Designing a minibinder for a Hymenobacter DUF2314 domain-containing protein

Target sequence: MLLLLPIGCGPTDPPLTQAPPAEAVAPAPAATPARAVRPVFDVPALARLNIDQLRTALGPVAGPDTEPTAAERKEGIVEWAKQFKHDTTTLRVSYDVNTRQVIDFFITSAHGRATNYGPWLQLAHISPQDPRWSIEPFAMPGRPGVYLGVRVAPK

Starting binder sequence: MFELFSLFSSKGLIKIIIKVLEIIIQKIFDTGDDDDDVFEQVYNLYEMLYRRVERKERKKEDQ

This is the structural model for those sequences.
């Protein structure tokens, strides 16, 4: 049996009638919170920050807050990561040790696995159609259609 | 535990740990208990180590 809806278009987007004419409006509390899926992490905004700013913005690291040791740096370690947990969502941020710039993000949750990684992208505030993001689902060992999380990187 | 990972700088030892984690992950999945916070931590550790090996192998092949 063929499904009749091959395109994932929302069947009823209630049209928000924007009163102002496409101008930078002074946003008196005109946010439309009723339709927002509540992202836990605003990853596009966080990607503009270096890891030190990002840690300040997100609060305490989940688990140990480490940096490479002098020995690890001598071995050529140039990439590190910090983890943050808000609600049941975990965000691991990979960054360049020397420049402190963010490289990518890995999103997962307490549910731990899914056949659809789209909800993780919603929790990270990333559209799956956004061409500015490289999206790489991470499969469970032995089960290629089951995902443990999703890695996203700005292109 | 974290100090132990610092001592495990060998690529071979990391690969062994990855294989152990793969077995643990598949076993937990087969039992159907997938809401455990410990399970999430295992997933995150597995992906982190997997990525570390993947990057090292990629650098060795690229001149």
């Amino acid at each position: 049996m063929l499904l009749l809806l091959p395109i994932g278009c929302g069947p009823t987007d209630p049209p928000l009638t924007q009163a102002p004419p496409a101008e930078a409006v002074a946003p008196a509390p005109a946010a439309t919170p009723a339709r927002a899926v509540r992202p836990v992490f605003d990853v596009p905004a966080l990607a503009r920050l270096n890891i030190d700013q990002l840690r300040t913005a997100l609060g305490p690291v989940a688990g140990p807050d480490t940096e490479p040791t002098a020995a690890e740096r001598k071995e050529g370690i140039v990439e590190w990561a910090k983890q943050f947990k808000h609600d049941t969502t975990t965000l691991r941020v990979s960054y360049d040790v020397n420049t402190r710039q963010v490289i990518d993000f890995f999103i997962t949750s307490a549910h731990g696995r899914a056949t659809n990684y789209g909800p993780w992208l919603q929790l990270a505030h990333i559209s799956p159609q956004d061409p500015r993001w490289s999206i790489e689902p991470f499969a469970m060992p032995g089960r290629p259609g089951v995902y443990l999380g999703v890695r996203v990187a700005p292109k | 535990m974290f100090e132990l990972f610092s001592l495990f700088s060998s690529k071979g030892l990391i690969k062994i740990i990855i294989k152990v984690l793969e077995i643990i992950i598949q076993k937990i999945f087969d039992t159907g208990d997938d809401d455990d916070d410990v399970f999430e931590q295992v997933y995150n550790l597995y992906e982190m180590l997997y990525r570390r090996v993947e990057r090292k192998e990629r650098k060795k092949e690229d001149q």

The binder's third helix lies across target strands bearing F106, F138 and L148, bordered by charged residues such as E79, R92, D104 and R151. Its second helix meets the target loop from M140 to V146. All structures and binding outcomes here are computed, with no experiment behind them. Each variant is compared with the parent, the best design so far. Substitutions are always in the binder, and the residues they touch are the target's.

1. Q: What happens with E to Q at position 3, a first-helix site with no lasting target contact? A: The substitution is predicted to be tolerated, with no gain, so the parent stays. The binder shifts and Q3 meets T66 and W80, while binder M48 leaves R92.

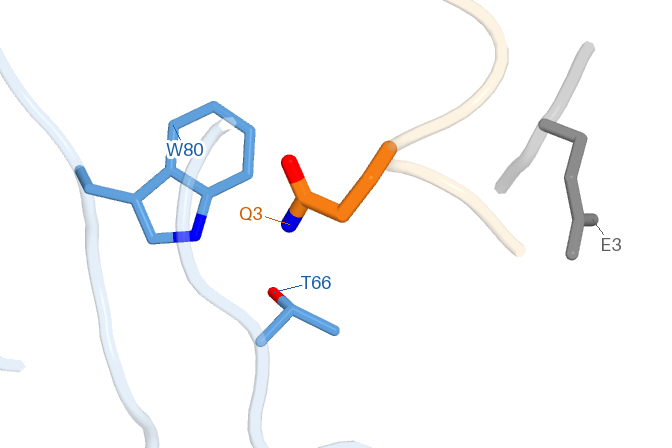
E to Q at position 3 near T66 and W80, with the old binder overlaid on the new pose (old side chain gray, new orange, target residues blue). In every panel, a dashed line is a polar contact in that particular model; the text follows the consensus of the predictions, so the two can differ.

2. Q: What about S to Q at position 6, D to S at 37 and E to H at 47? S6 has no stable contact, D37 grazes A110, and E47 pairs with R92 and R151 while touching F106 and F138. A: The variant is inferior by the score and cannot be placed reliably. Losing the E47 salt bridges may contribute, but no substitution is isolated.

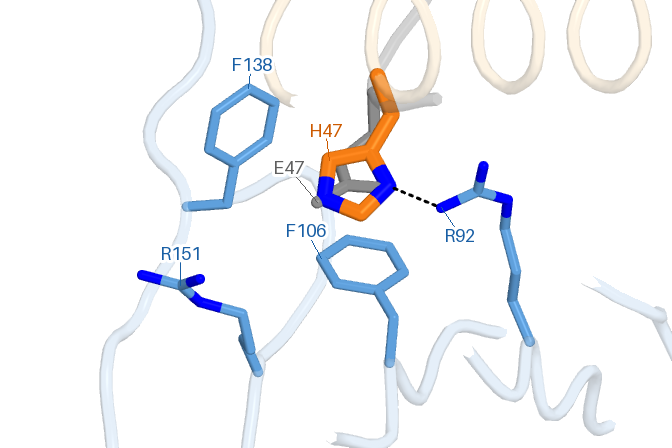
E to H at position 47, with R92, F106, F138 and R151.

3. Q: F29 rests against R113, M140, R143 and V146. How does F to N at position 29 fare alongside E to S at the arginine-paired position 47? A: This variant is less likely to bind, by the model, and its placement is uncertain. Both replacements are smaller and polar, so either could leave hydrophobic target surface uncovered.

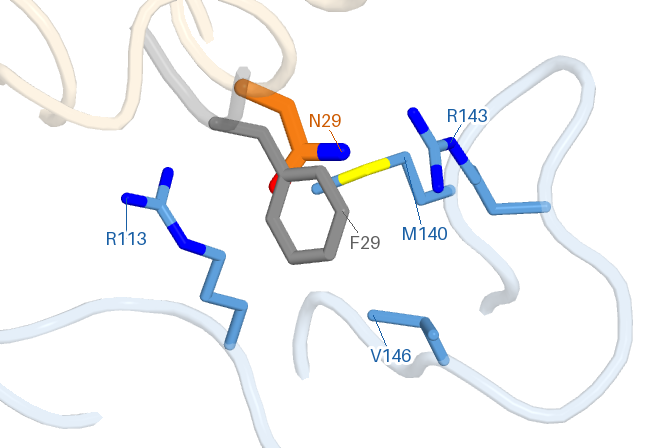
F to N at position 29, with R113, M140, R143 and V146.

4. Q: What follows from S to T at position 9, E to Y at 22 and Q to L at 26? S9 has no regular partner, E22 and Q26 touch P141, and Q26 hydrogen-bonds to its backbone. A: The combination is predicted to be damaging, and no dependable pose emerges. Leucine's side chain cannot form that hydrogen bond, which is one possible cause.

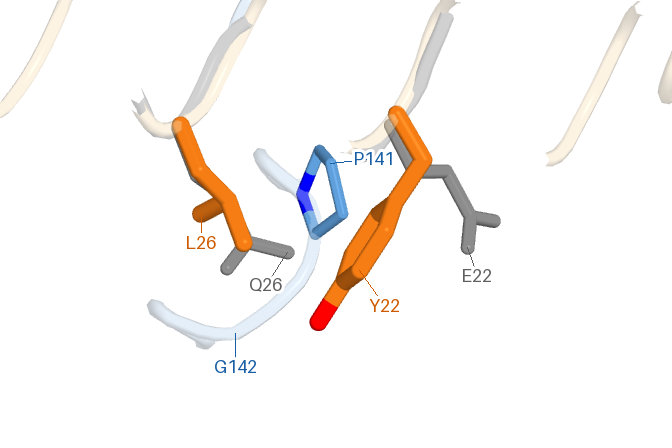
Q to L at position 26 and E to Y at 22, overlaid on the parent's pose near P141 and G142.

5. Q: And F to L at position 2, I to Y at 25 and R to Y at 55? F2 holds no lasting contact, I25 lies against M140 and P141, and R55 pairs with E79. A: The set is predicted to destabilize the complex and yields no trustworthy pose. Crowding at 25 or the lost charge at 55 could be responsible.

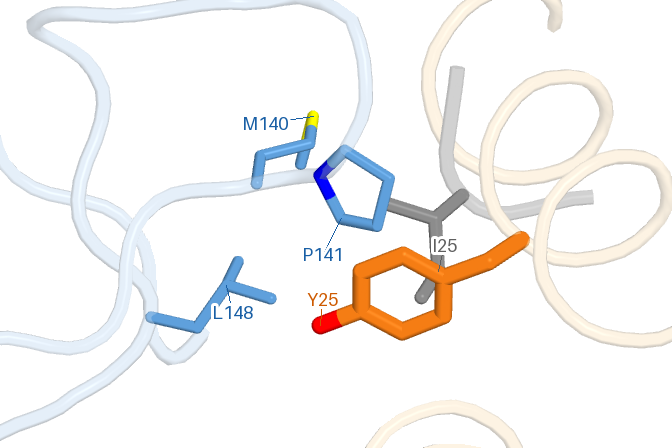
I to Y at position 25, with M140, P141 and L148.

6. Q: R51, in the third helix, bridges to E79 and D104 but sits near the like-charged R151. What does R to K at position 51 do? A: It is predicted to be advantageous and gives the new parent. K51 keeps both salt bridges, hydrogen-bonds to S94 and rests against R151. Its smaller charged tip probably fits this crowded spot better, despite the nearby positive charges of R92 and R151.

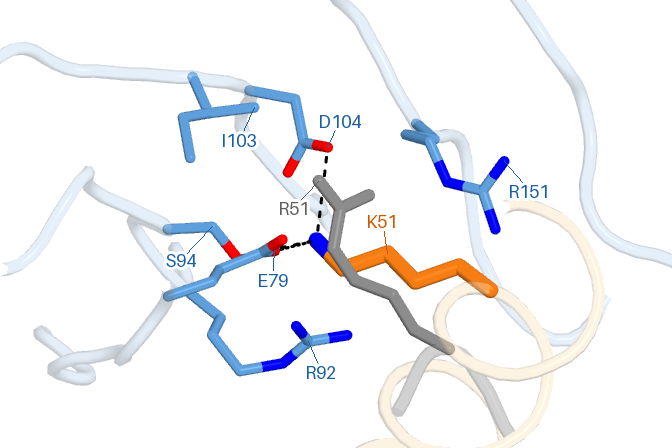
R to K at position 51, with E79, R92, S94, I103, D104 and R151.

7. Q: What about F to Y at position 29, the ring against R113, M140, R143 and V146? A: The variant is level by the score and is not kept. The pose shifts, but Y29 touches the same residues, suggesting that the ring does the work and the hydroxyl adds little.

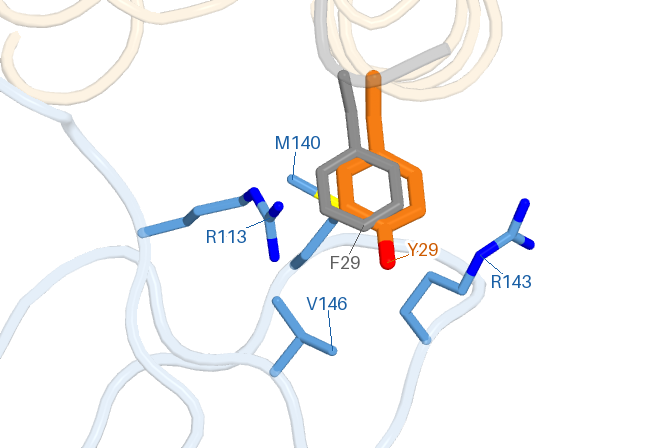
F to Y at position 29, with R113, M140, R143 and V146.

8. Q: How does the third helix take Y to I at position 43, N to L at 44 and R to K at 55? Y43 touches G112 and L148, N44 touches F106 and hydrogen-bonds to R92, and R55 now pairs with E79 and D104. A: The variant is superior by the score and becomes the parent. I43 adds F106 to its contacts, L44 covers T90, F106 and T108, and K55 retains E79. Better hydrophobic packing around F106 is a plausible reason, though the substitutions cannot be credited separately.

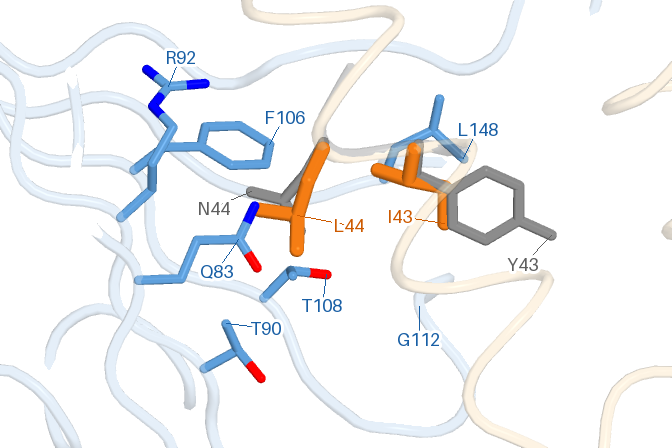
N to L at position 44 and Y to I at 43, with Q83, T90, R92, F106, T108, G112 and L148.

9. Q: What does E to Q at position 3, still without a regular partner, do in this parent? A: It is predicted to be neutral and is set aside. Q3 finds no lasting contact either.

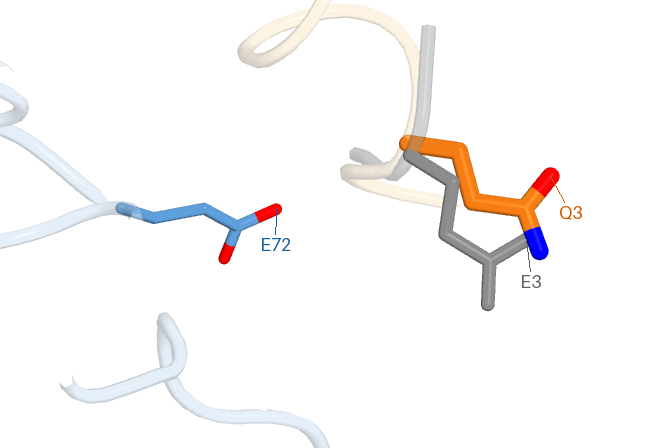
E to Q at position 3, with E72.

10. Q: Suppose E to Q at position 3 comes with L to F at 7 and E to Y at 47? E3 and L7 hold no stable contacts, while E47 still meets R92, R151, F106 and F138. A: The variant is about as likely to bind, by the model, so the parent stands. Q3 and F7 stay unengaged. Y47 lies against R92, F106 and F138 and hydrogen-bonds to R151, perhaps offsetting the lost salt bridges.

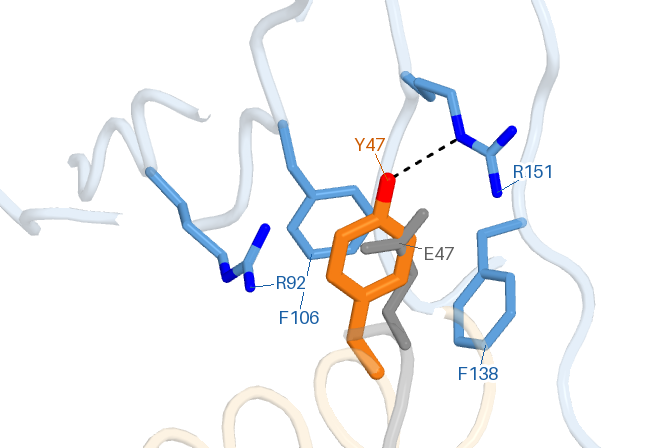
E to Y at position 47, with R92, F106, F138 and R151.

11. Q: What about E to L at position 22, D to L at 37 and I to M at 43? E22 touches P141, D37 now pairs with K85, and I43 contacts F106, G112 and L148. A: The combination is predicted to be severely damaging. L22 keeps P141, but L37 only brushes K85, M43 trades G112 for T108, and binder I25 loses M140, P141 and L148. The missing salt bridge and loosened second helix may both matter.

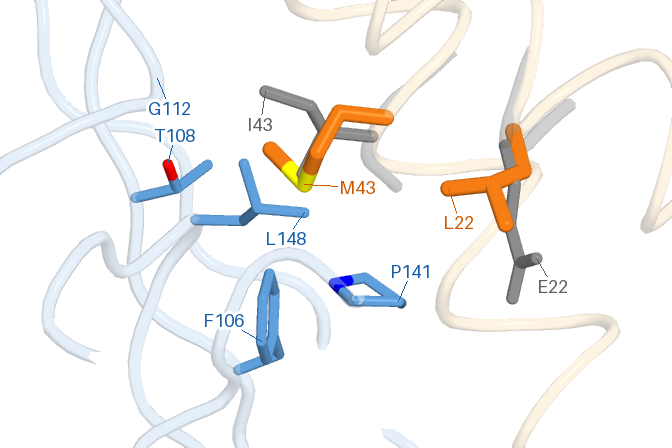
I to M at position 43 and E to L at 22, with F106, T108, G112, P141 and L148.

12. Q: How do E to Q at position 3, L to F at 7 and F to R at 8 fare, all at first-helix sites lacking stable contacts? A: The variant is more likely to bind, by the model, and takes over as parent. Q3 meets W80 and A81, hydrogen-bonding to the A81 backbone. F7 lies on E75, G76 and I77, R8 pairs with E75, and binder L4 reaches E72. Since Q3 and F7 were idle in variant 10, R8 may draw the helix toward this acidic patch, but it is never tried alone.

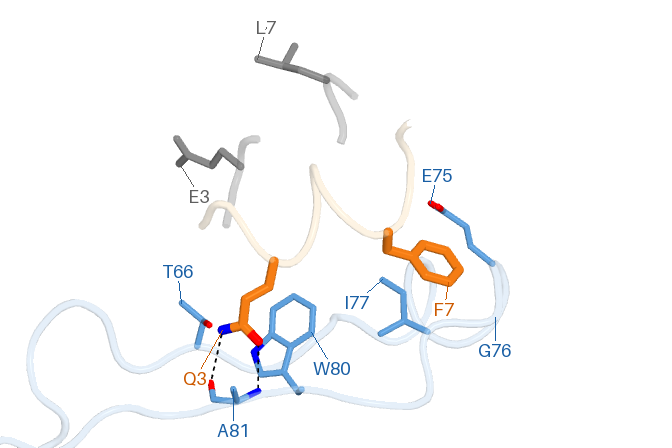
E to Q at position 3 and L to F at 7, with the old binder overlaid on the new pose near T66, E75, G76, I77, W80 and A81.

13. Q: What about I to A at position 17, a second-helix site with no regular target partner? A: It is predicted to be tolerated but is not adopted. A17 also stays off the target, and the first-helix contacts rearrange a little.

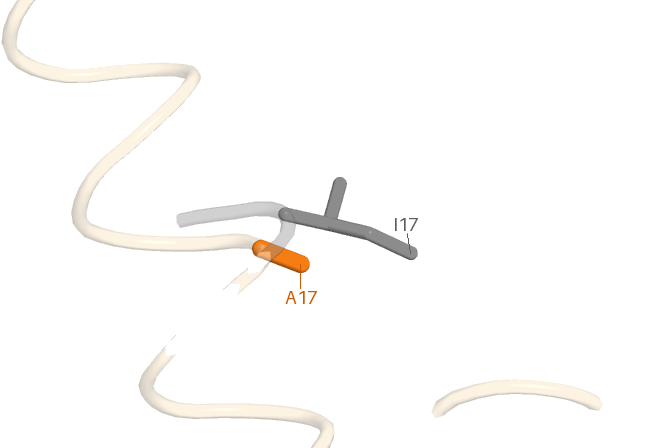
I to A at position 17, with no target residue near enough to draw.

14. Q: What comes of L to M at position 45 with K to E at 51? L45 skims R92, while K51 engages E79, D104, S94 and R151. A: The pair is predicted to destabilize the complex greatly. M45 has no lasting contact. E51 pairs with R151 and touches F138, but gives up E79, D104 and S94 and sits near the like-charged E136. Binder Q3 and L4 lose contacts too. The charge reversal is the likelier culprit.

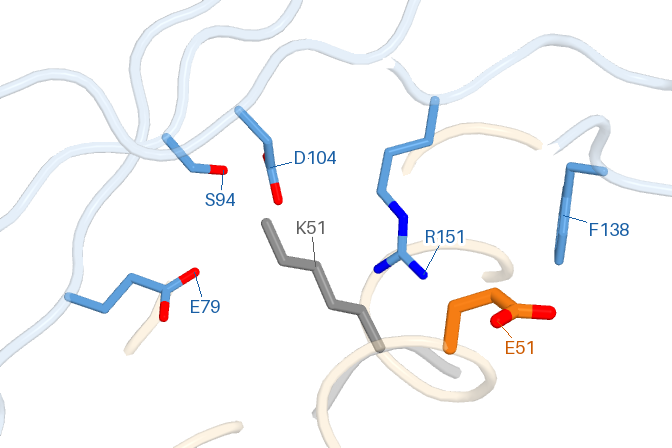
K to E at position 51, with E79, S94, D104, F138 and R151.

15. Q: L44 now touches Q83, T90, R92, F106 and T108. What does L to H at position 44 do? A: The result is comparable by the score, and leucine stays. H44 still covers T90, F106 and T108, with hydrogen bonds to R92 and T108, while binder D36 and F39 lose packing against H111. This partly polar patch seems to accept either side chain.

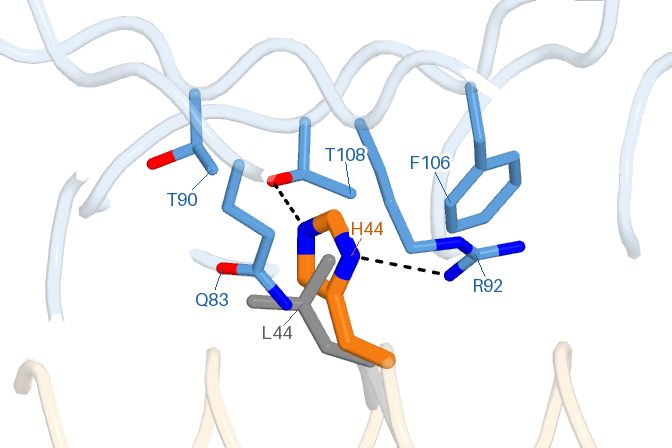
L to H at position 44, with Q83, T90, R92, F106 and T108.

16. Q: How about V in place of the glutamate that meets R92, R151, F106 and F138, that is, E to V at position 47? A: The variant is less likely to bind, by the model. V47 keeps both phenylalanines but loses both arginines, suggesting that a short nonpolar side chain covers too little of this site.

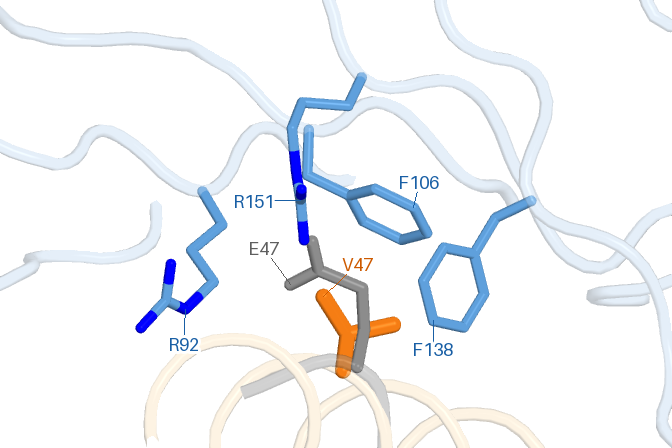
E to V at position 47, with R92, F106, F138 and R151.

17. Q: What happens with M to N at position 1, which grazes P64, together with E to Y at 47, among the same arginines and phenylalanines? A: The pair is predicted to stabilize the complex and is carried forward. N1 touches W80, and Y47 lies against R92, F106 and F138. Unlike valine, tyrosine reaches R92 and offers its ring. Variant 10 showed no net gain with Y47, however, so the credit remains uncertain.

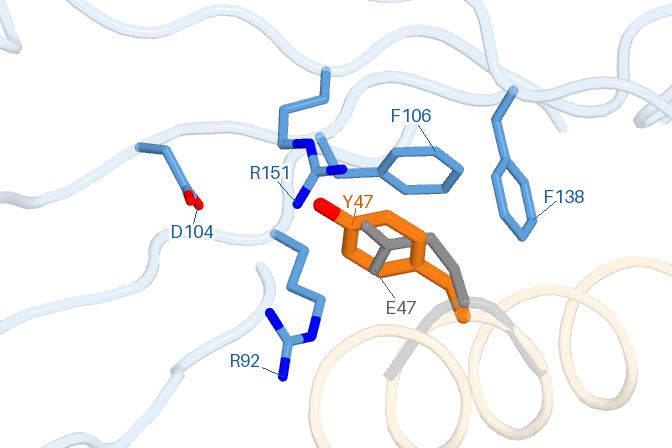
E to Y at position 47, with R92, D104, F106, F138 and R151.

Variant 17, which also carries the substitutions of variants 6, 8 and 12, is the best overall. It is far superior to the start by the score, and its interface is modelled with confidence.

Final binder sequence: NFQLFSFRSSKGLIKIIIKVLEIIIQKIFDTGDDDDDVFEQVILLYYMLYKRVEKKERKKEDQ

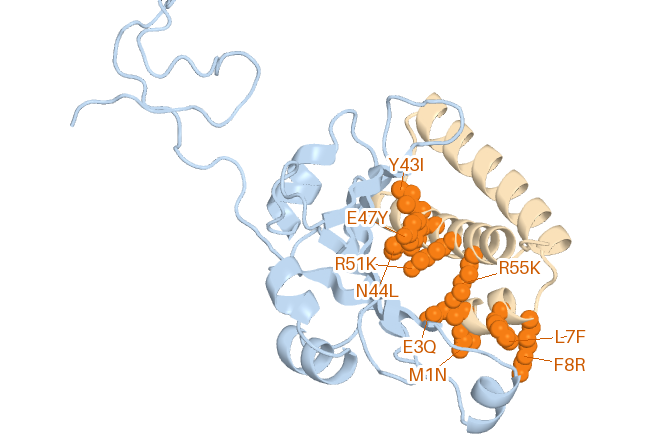
The final complex, with the target pale blue, the binder pale orange and side chains that differ from the start as orange spheres.

What does this target want from a binder? The predictions favor a third helix that covers F106, F138 and L148, using binder I43, Y46 and Y50, leucine or histidine at 44, and tyrosine or glutamate at 47 to reach target R92. Around this core they favor complementary charges: lysine at 51 toward E79 and D104, a positive residue at 55 toward E79, and acids at 37 and 40 toward K85.

On the second helix, they favor an aromatic ring at 29, with I25 and Q26 kept against the target's P141 loop. On the first, N1, Q3, F7 and R8 extend the interface over the target stretch from E75 to A81.

They disfavor valine at 47. On weaker evidence, from combined substitutions, they also argue against an acid at 51, a small polar residue at 29 or 47, and losing the charge at 37 or the backbone hydrogen bond made by Q26.